The site on this target, a nuclear transport factor 2 family protein from Chloroflexota, mixes exposed hydrocarbon and aromatic side chains with charged and polar ones, spread over helices, strands and loops. A binder has to cover the greasy patches without crowding them or stranding polar groups away from water. The binder here is a nanobody, and residues are numbered sequentially along each chain.

Target: MRRFLLTIFASLILTACAQGDAAEVVEKYLEAKVASDADQLVSLSCKDWEAQAQLDAAPFESVDAEIQDMSCKADGESGEYTLVKCEGKIVVAYRGESREFNLNESTYRAIEEDGEWKMCGEQ

Starting nanobody: DVQLVESGGGVVQPGGSLRLSCVASGYTGNPDLIGWYRQAPGKEREKVAHIIFGVIPVYADSAKGRFTISRDESKNTVYLQMNSLRPEDTAAYYCRAVYVALAKEYWGQGTLVTVSS

The predicted pose of the binder on its target:
């Protein structure tokens, strides 16, 4: 009985760490995106997404943007990808106008490459 | 493949107006960024105005209050209405579009604007 409980706890802990790491890399990617940090976007990306990541900063080059109330969680799998869904919003302010973009309109893909979690685009 | 074609440049007197057009063809998705840059002789290329996420206009300080960017999505066209033109607005005007999904950015060949006193 105690041996089964310890095995169950160990399995749940490992799964939670992997899912938390997948969500964390997506959160870091989104922070770098609104900061217009193309080098960081590329460094956080899987090899297949690096070219897109290089350009994903471009819309934010000339605006003030921030993320509010962001919370990303792993939510499913697709092939080798861990799917990540986020709550919160991007707020873009420009000369007294502001616009909000909800993060929940996209599903992100995360994958582990060479022992590191990477952002690998959108589903 | 995407192609950007600018038109509407010309020669005007100070205080005049021009409307530039940039038509995008070859892809049906929306750009993550589309807009206008300019380069005067002997100077670096600089931002003028662009639209991000299809909806948010952003202007350089030199353009604010005189220029208006707009987009007709049904025609895949972005416009730059330039009013109260000054000699320092003389430049080649280039359209730029960024498509993250394609991992590509595109530039038009440019349209010349000359404001002569």
């Amino acid at each position: 009985m105690r041996r089964f409980l310890l095995t169950i706890f160990a399995s749940l802990i490992l799964t939670a760490c992997a899912q938390g790491d997948a969500a964390e890399v997506v959160e870091k990617y989104l922070e770098a995106k609104v900061a217009s940090d193309a080098d960081q976007l590329v460094s956080l990306s899987c090899k297949d997404w690096e070219a897109q990541a290089q350009l994903d900063a471009a819309p934010f080059e000339s605006v003030d943007a921030e993320i509010q109330d962001m919370s990303c969680k792993a939510d499913g799998e697709s092939g080798e990808y861990t799917l990540v869904k986020c709550e919160g919003k991007i707020v873009v302010a420009y000369r007294g106008e502001s616009r909000e973009f909800n993060l929940n309109e996209s599903t992100y893909r995360a994958i582990e490459e060479d022992g590191e979690w990477k952002m690998c685009g959108e589903q | 493949d995407v192609q950007l074609v600018e038109s509407g440049g010309g020669v005007v007197q100070p205080g005049g107006s021009l409307r530039l057009s940039c038509v995008a063809s070859g892809y049906t998705g929306n750009p993550d960024l589309i807009g206008w840059y300019r380069q005067a002789p002997g100077k670096e290329r600089e931002k003028v105005a662009h639209i991000i996420f299809g909806v948010i206009p952003v202007y350089a300080d030199s353009a604010k209050g005189r220029f208006t960017i707009s987009r007709d999505e049904s025609k895949n066209t972005v416009y730059l209405q330039m009013n109260s033109l000054r000699p320092e607005d003389t430049a080649a005007y280039y359209c730029r579009a960024v498509y993250v999904a394609l991992a590509k950015e595109y530039w038009g060949q440019g349209t010349l604007v000359t404001v002569s006193s």

All structures and binding changes here come from a prediction model, not from the lab.

At the start, the nanobody's CDR2 lies across target P59, F60, S62, V63, V92, Y94, R99 and F101. CDR3 meets the helical residues A51, Q52, L55 and D56, and CDR1 reaches A58. Framework K47 hydrogen-bonds to target S62, and framework K64 rests on target R95. Each step makes one or two swaps in the baseline, the best design so far.

## Step 1: V55L

The predicted interaction between the target and the V55L variant is essentially unaffected. Binder V55, in CDR2, packs against target F101, whereas leucine only grazes the ring. The extra carbon buys nothing, and loosening this contact appears to cost little. The starting design remains the baseline.

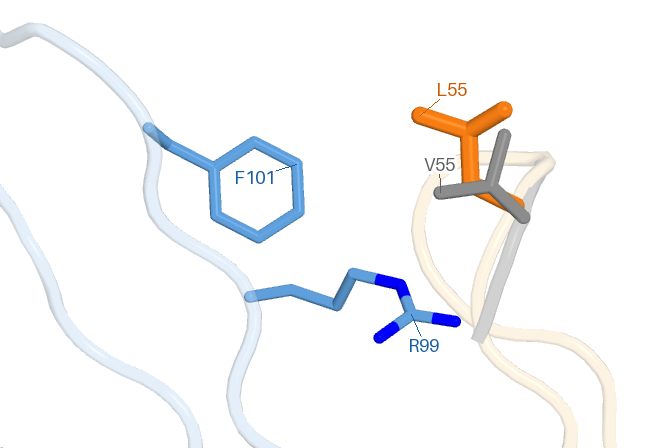
Binder V55L beside target R99 and F101, with the old side chain in gray, the new one in orange and target residues in blue. Each close-up shows one of several predicted models, with close polar atoms joined by dashes; the text counts only contacts that most of the models share.

## Step 2: D32Q+I56F

D32Q+I56F is predicted to be a worse binder. CDR1 position 32 skims target P59 either way. In CDR2, F56 keeps target V92 and R99, leaves F101, and spreads onto Y94, E97 and S98. Some contacts form elsewhere, but binder Y59 loses its backbone hydrogen bond to target Y94, and binder V100 comes off target Q52 and L55. The ring may shift the whole binder, though neither swap is tested alone. Both are dropped.

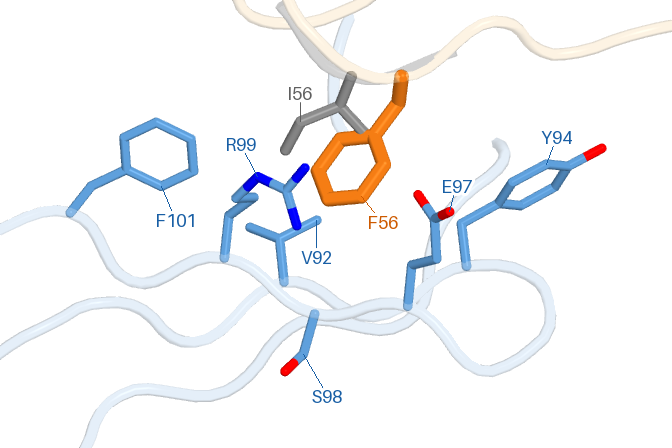
Binder I56F among target V92, Y94, E97, S98, R99 and F101.

## Step 3: Y59F

Y59F leaves predicted affinity about as it is. This CDR2 residue gives up its backbone hydrogen bond to target Y94 and leans on target R95 instead. Either the new packing compensates or the bond matters little. The baseline keeps tyrosine.

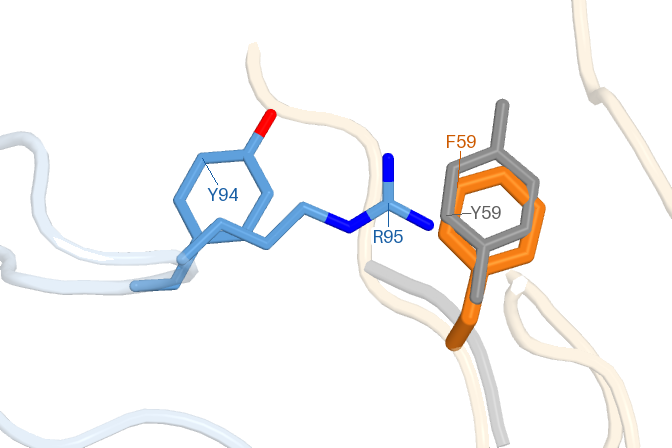
Binder Y59F next to target Y94 and R95.

## Step 4: D32E+F53L

D32E+F53L strengthens modelled binding. E32, like the aspartate, only brushes target P59. L53 in CDR2 covers the same target P59, F60 and F101 as the phenylalanine did, while binder V58 lets go of target S62. A smaller, more flexible hydrophobe may sit more easily among those rings, but the contacts do not explain the gain, and the credit cannot be divided. Both swaps enter the baseline.

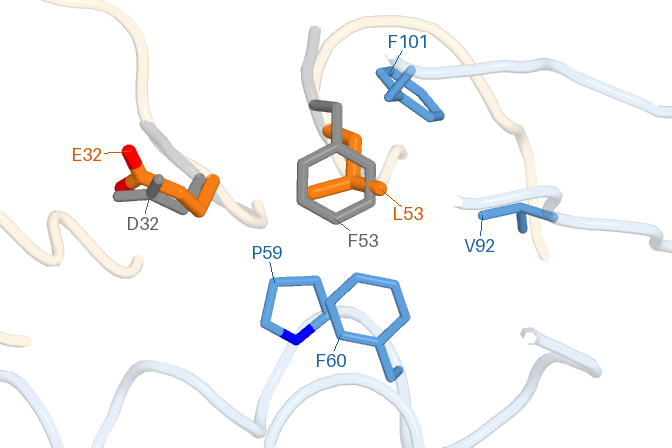
Binder F53L and D32E, shown with target P59, F60, V92 and F101.

## Step 5: Y99W

Per the model, Y99W probably does not alter affinity. Binder Y99, in CDR3, is only just in reach of target L55, and tryptophan makes no lasting contact at all. The larger ring seems to find nothing to bury against, so the baseline stands.

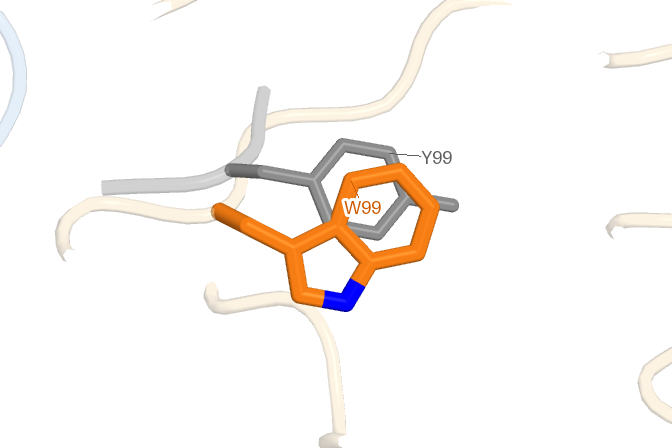
Binder Y99W, with no target residue close enough to be drawn.

## Step 6: L33P+A103P

The predicted interaction suffers badly with L33P+A103P. In the baseline, CDR1 L33 rests on target A58, and CDR3 A103 on target A51 and Q52. The model cannot place the variant reliably, so its contacts are unknown. Proline restricts the backbone and removes an amide hydrogen, which could distort either loop. Neither swap is kept.

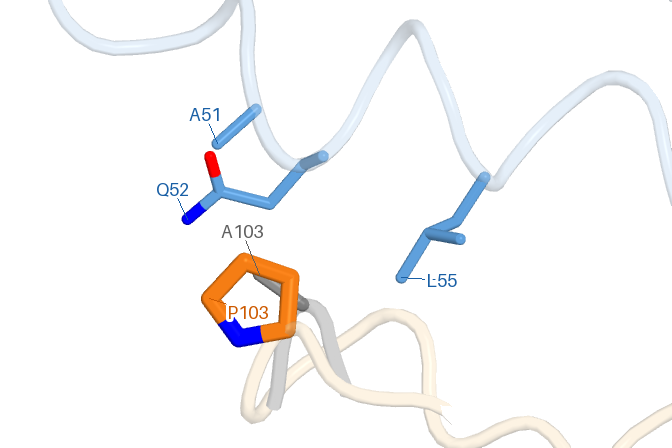
Binder A103P near target A51, Q52 and L55.

## Step 7: E32W

E32W is expected to be a much worse binder, and it yields no dependable pose. The glutamate hardly meets target P59, so lost packing is an unlikely explanation. More plausibly, this edge position accommodates a flexible polar side chain but not a bulky indole. E32 stays.

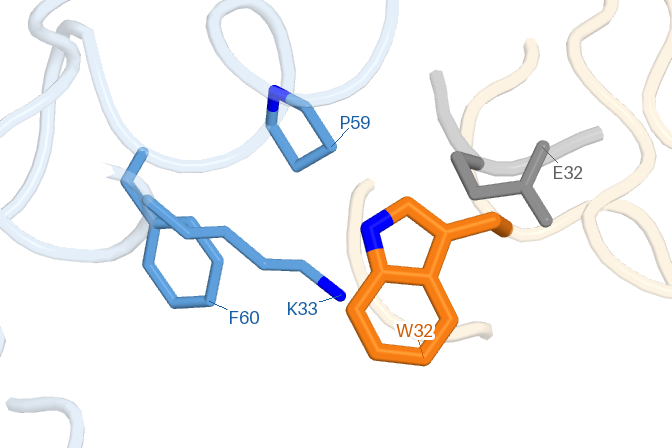
Binder E32W near target K33, P59 and F60.

## Step 8: I56L

I56L leaves predicted affinity roughly unchanged. Isoleucine reaches target V92, R99 and F101, while leucine holds only V92. Meanwhile binder V58 picks up target V63, and binder V98 picks up target A58. An aliphatic residue of the same size seems acceptable, with small adjustments making up the difference. The baseline keeps I56.

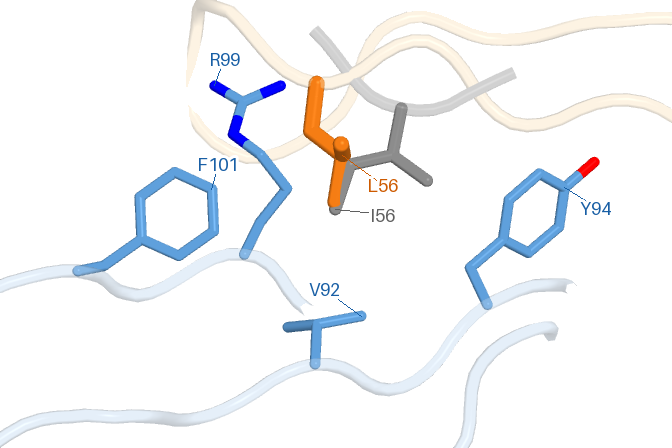
Binder I56L beside target V92, Y94, R99 and F101.

## Step 9: I52V+L53F

I52V+L53F sharply weakens modelled binding. Shortening CDR2 residue 52 preserves its contact with target P59 but loses V63. F53 adds target V92 to its neighbours. Despite other new contacts, binder I56 leaves target F101, and binder V100 leaves target Q52 and L55. The starting design also has F53 and trails the baseline by less, which casts suspicion on I52V without isolating it. Both are discarded.

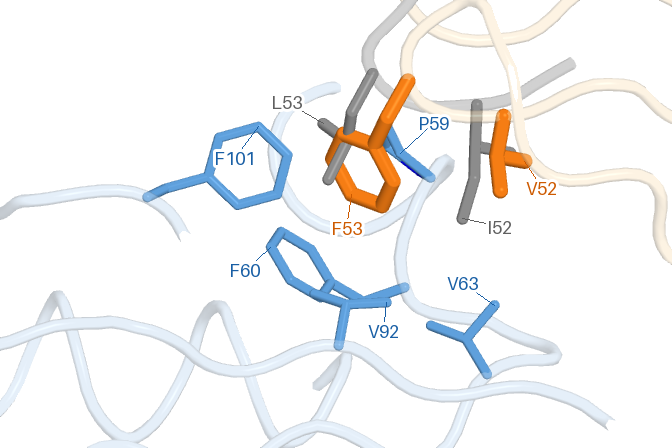
Binder L53F and I52V against target P59, F60, V63, V92 and F101.

## Step 10: Y99W+V100S

Per the model, Y99W+V100S probably lowers affinity. Binder V100, in CDR3, packs against target Q52, L55 and D56; serine merely grazes Q52 and D56, and W99 only skims Q52. Binder A103 gains a backbone hydrogen bond to target Q52 but loses A51. Since Y99W alone is neutral, V100S is the likely cause, presumably because a small hydroxyl-bearing side chain cannot cover the target's leucine. The baseline is unchanged.

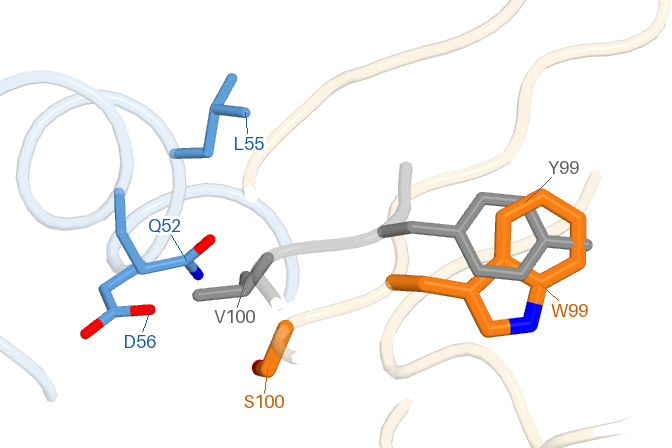
Binder V100S and Y99W, shown with target Q52, L55 and D56.

## Step 11: V98Y

The predicted interaction suffers heavily with V98Y. Binder V98, in CDR3, sits against target L55, and with tyrosine the model finds no convincing placement. A space that suits valine is probably too tight for a phenol ring. Valine is retained.

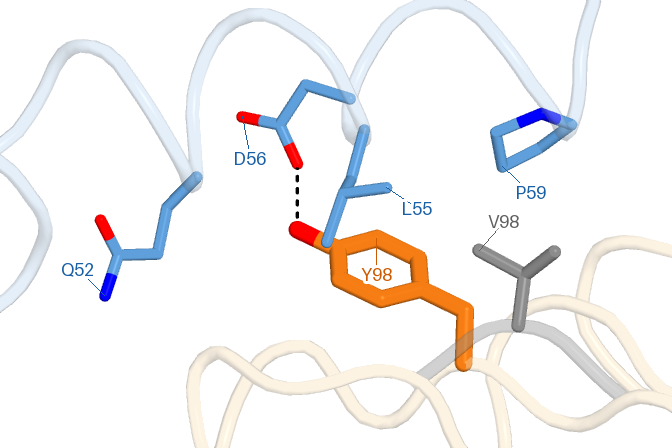
Binder V98Y near target Q52, L55, D56 and P59.

## Step 12: L53D+V58F

L53D+V58F is predicted to be a far worse binder, with no trustworthy pose. Baseline L53 covers target P59, F60 and F101, and baseline V58 packs against target Y94. Burying a carboxylate on that nonpolar patch should be costly, and phenylalanine may crowd Y94. Either could be responsible, and neither is carried forward.

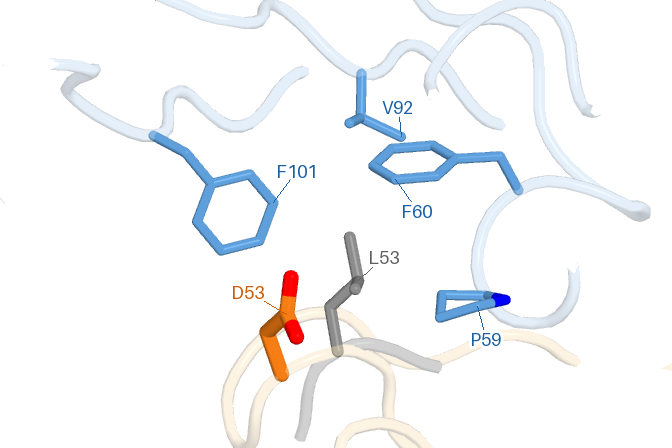
Binder L53D beside target P59, F60, V92 and F101.

## Step 13: I56Q

I56Q greatly weakens predicted affinity and leaves the binding pose uncertain. The isoleucine lies on target V92, R99 and F101. Because leucine is tolerated here and similarly sized glutamine is not, the position appears to need hydrocarbon; an amide would shed water with little in return. I56 stays.

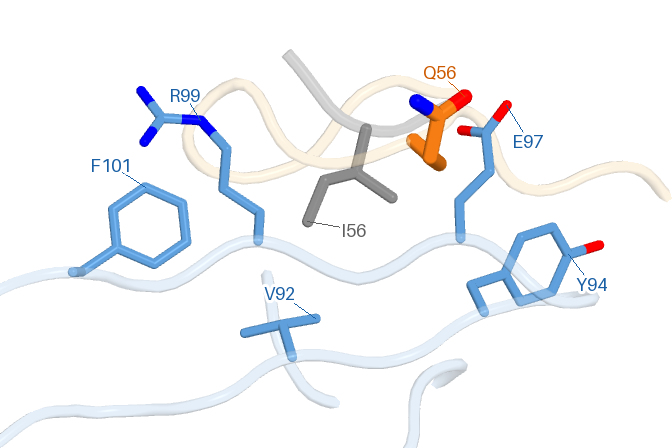
Binder I56Q, with the variant laid onto the baseline's pose, among target V92, Y94, E97, R99 and F101.

## Step 14: V58H

V58H weakens modelled binding by a wide margin. Histidine keeps valine's contact with target Y94 and adds S62, but binder I52 loses target V63. The larger, more polar ring may prop CDR2 away from the target's loop, so touching more residues need not mean fitting better. The swap is rejected.

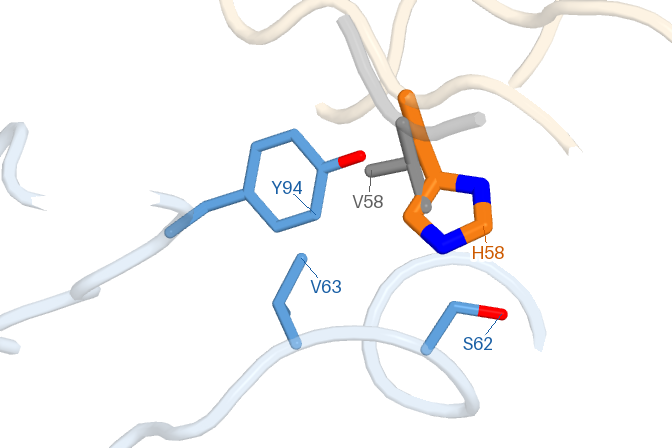
Binder V58H against target S62, V63 and Y94.

## Step 15: Y59T+A103V

Per the model, Y59T+A103V probably lowers affinity a great deal, and no reliable complex emerges. In the baseline, Y59 makes the backbone hydrogen bond to target Y94, and A103 lies against target A51 and Q52. Threonine removes an aromatic ring that phenylalanine preserved, while valine adds bulk against the helix. The two effects cannot be separated, and both swaps are dropped.

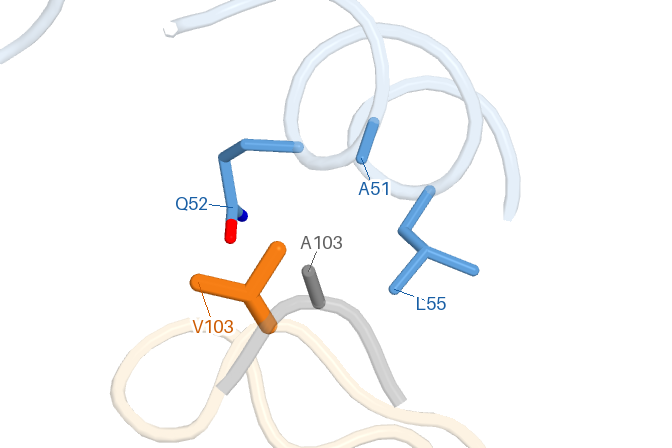
Binder A103V near target A51, Q52 and L55.

## Step 16: I52L+P57R

The predicted interaction suffers severely with I52L+P57R. Leucine, like valine before it, holds target P59 but misses V63, suggesting that isoleucine's shape matters. CDR2 position 57 only brushes target Y94 as either residue, though losing proline could loosen the loop. Blame remains unassigned, and the baseline stands.

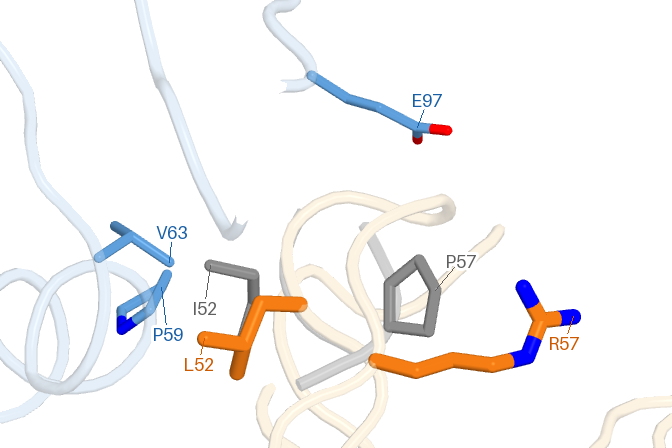
Binder I52L and P57R, shown with target P59, V63 and E97.

## Step 17: L53I+V98Y

L53I+V98Y is expected to be a much worse binder. With no credible pose, the fate of binder 53 on target P59, F60 and F101, and of binder 98 on target L55, is unknown. V98Y alone does comparable damage, so this step says little about isoleucine at 53. Neither swap is kept.

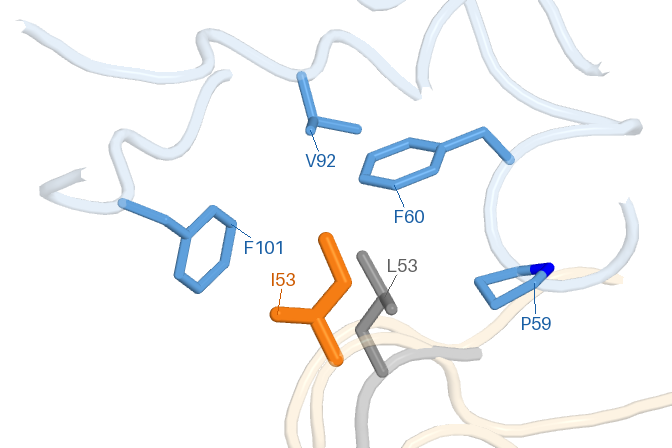
Binder L53I beside target P59, F60, V92 and F101.

## Step 18: A103G

A103G improves predicted affinity. Alanine packs against target A51 and Q52, whereas glycine only lightly touches those two and L55. Across the interface, binder I56 gains target Y94. Removing the methyl group, or freeing the backbone, may let CDR3 settle along the helix and CDR2 seat better. The swap joins the baseline.

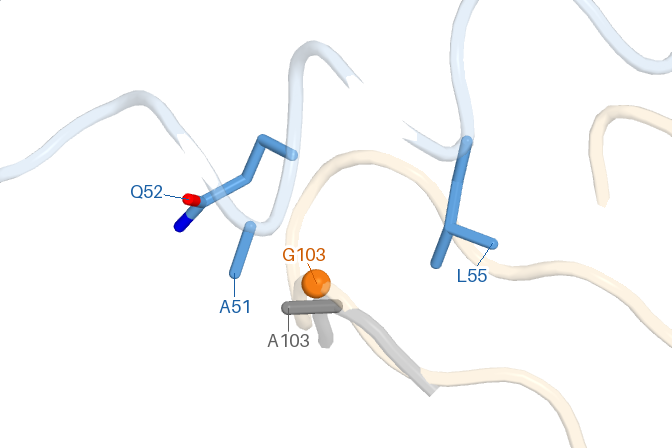
Binder A103G near target A51, Q52 and L55.

## The resulting design

The best design overall is D32E+F53L+A103G. It is predicted to bind far better than the start, and its interface is modelled with confidence.

Final nanobody: DVQLVESGGGVVQPGGSLRLSCVASGYTGNPELIGWYRQAPGKEREKVAHIILGVIPVYADSAKGRFTISRDESKNTVYLQMNSLRPEDTAAYYCRAVYVALGKEYWGQGTLVTVSS

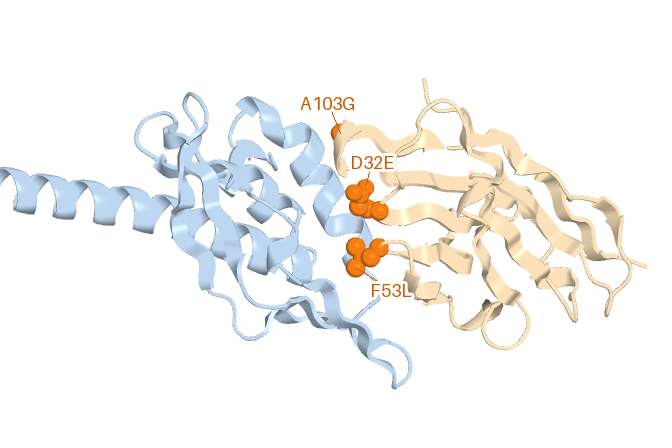
The whole final complex, with the target in pale blue, the binder in pale orange and the side chains that differ from the start as orange spheres.

## What this target wants

The predictions favor closely fitted aliphatic side chains. In CDR2, that means binder I52 bridging target P59 and V63, L53 on target P59, F60 and F101, isoleucine or leucine at 56 against target V92, and V58 against target Y94. The contact from binder I52 to target V63 deserves watching, since all three large predicted losses that retain a pose lack it.

Along the target's helix, the model prefers valines at binder 98 and 100 to cover target L55, and glycine at 103. Binder L33 on target A58 completes the packing. Polar support in the final complex comes from binder K47, which forms a salt bridge with target E61 and a hydrogen bond to S62, and from the backbone hydrogen bond between binder Y59 and target Y94. Neutral swaps at binder 55, 59 and 99 suggest some freedom there.

The predictions argue against large rings at binder 32, 58 and 98, and against polar side chains at 56 and probably 100. Charge at 53, a ring at 56, prolines at 33 and 103, and changes to I52 also look risky, although each appears only alongside another swap.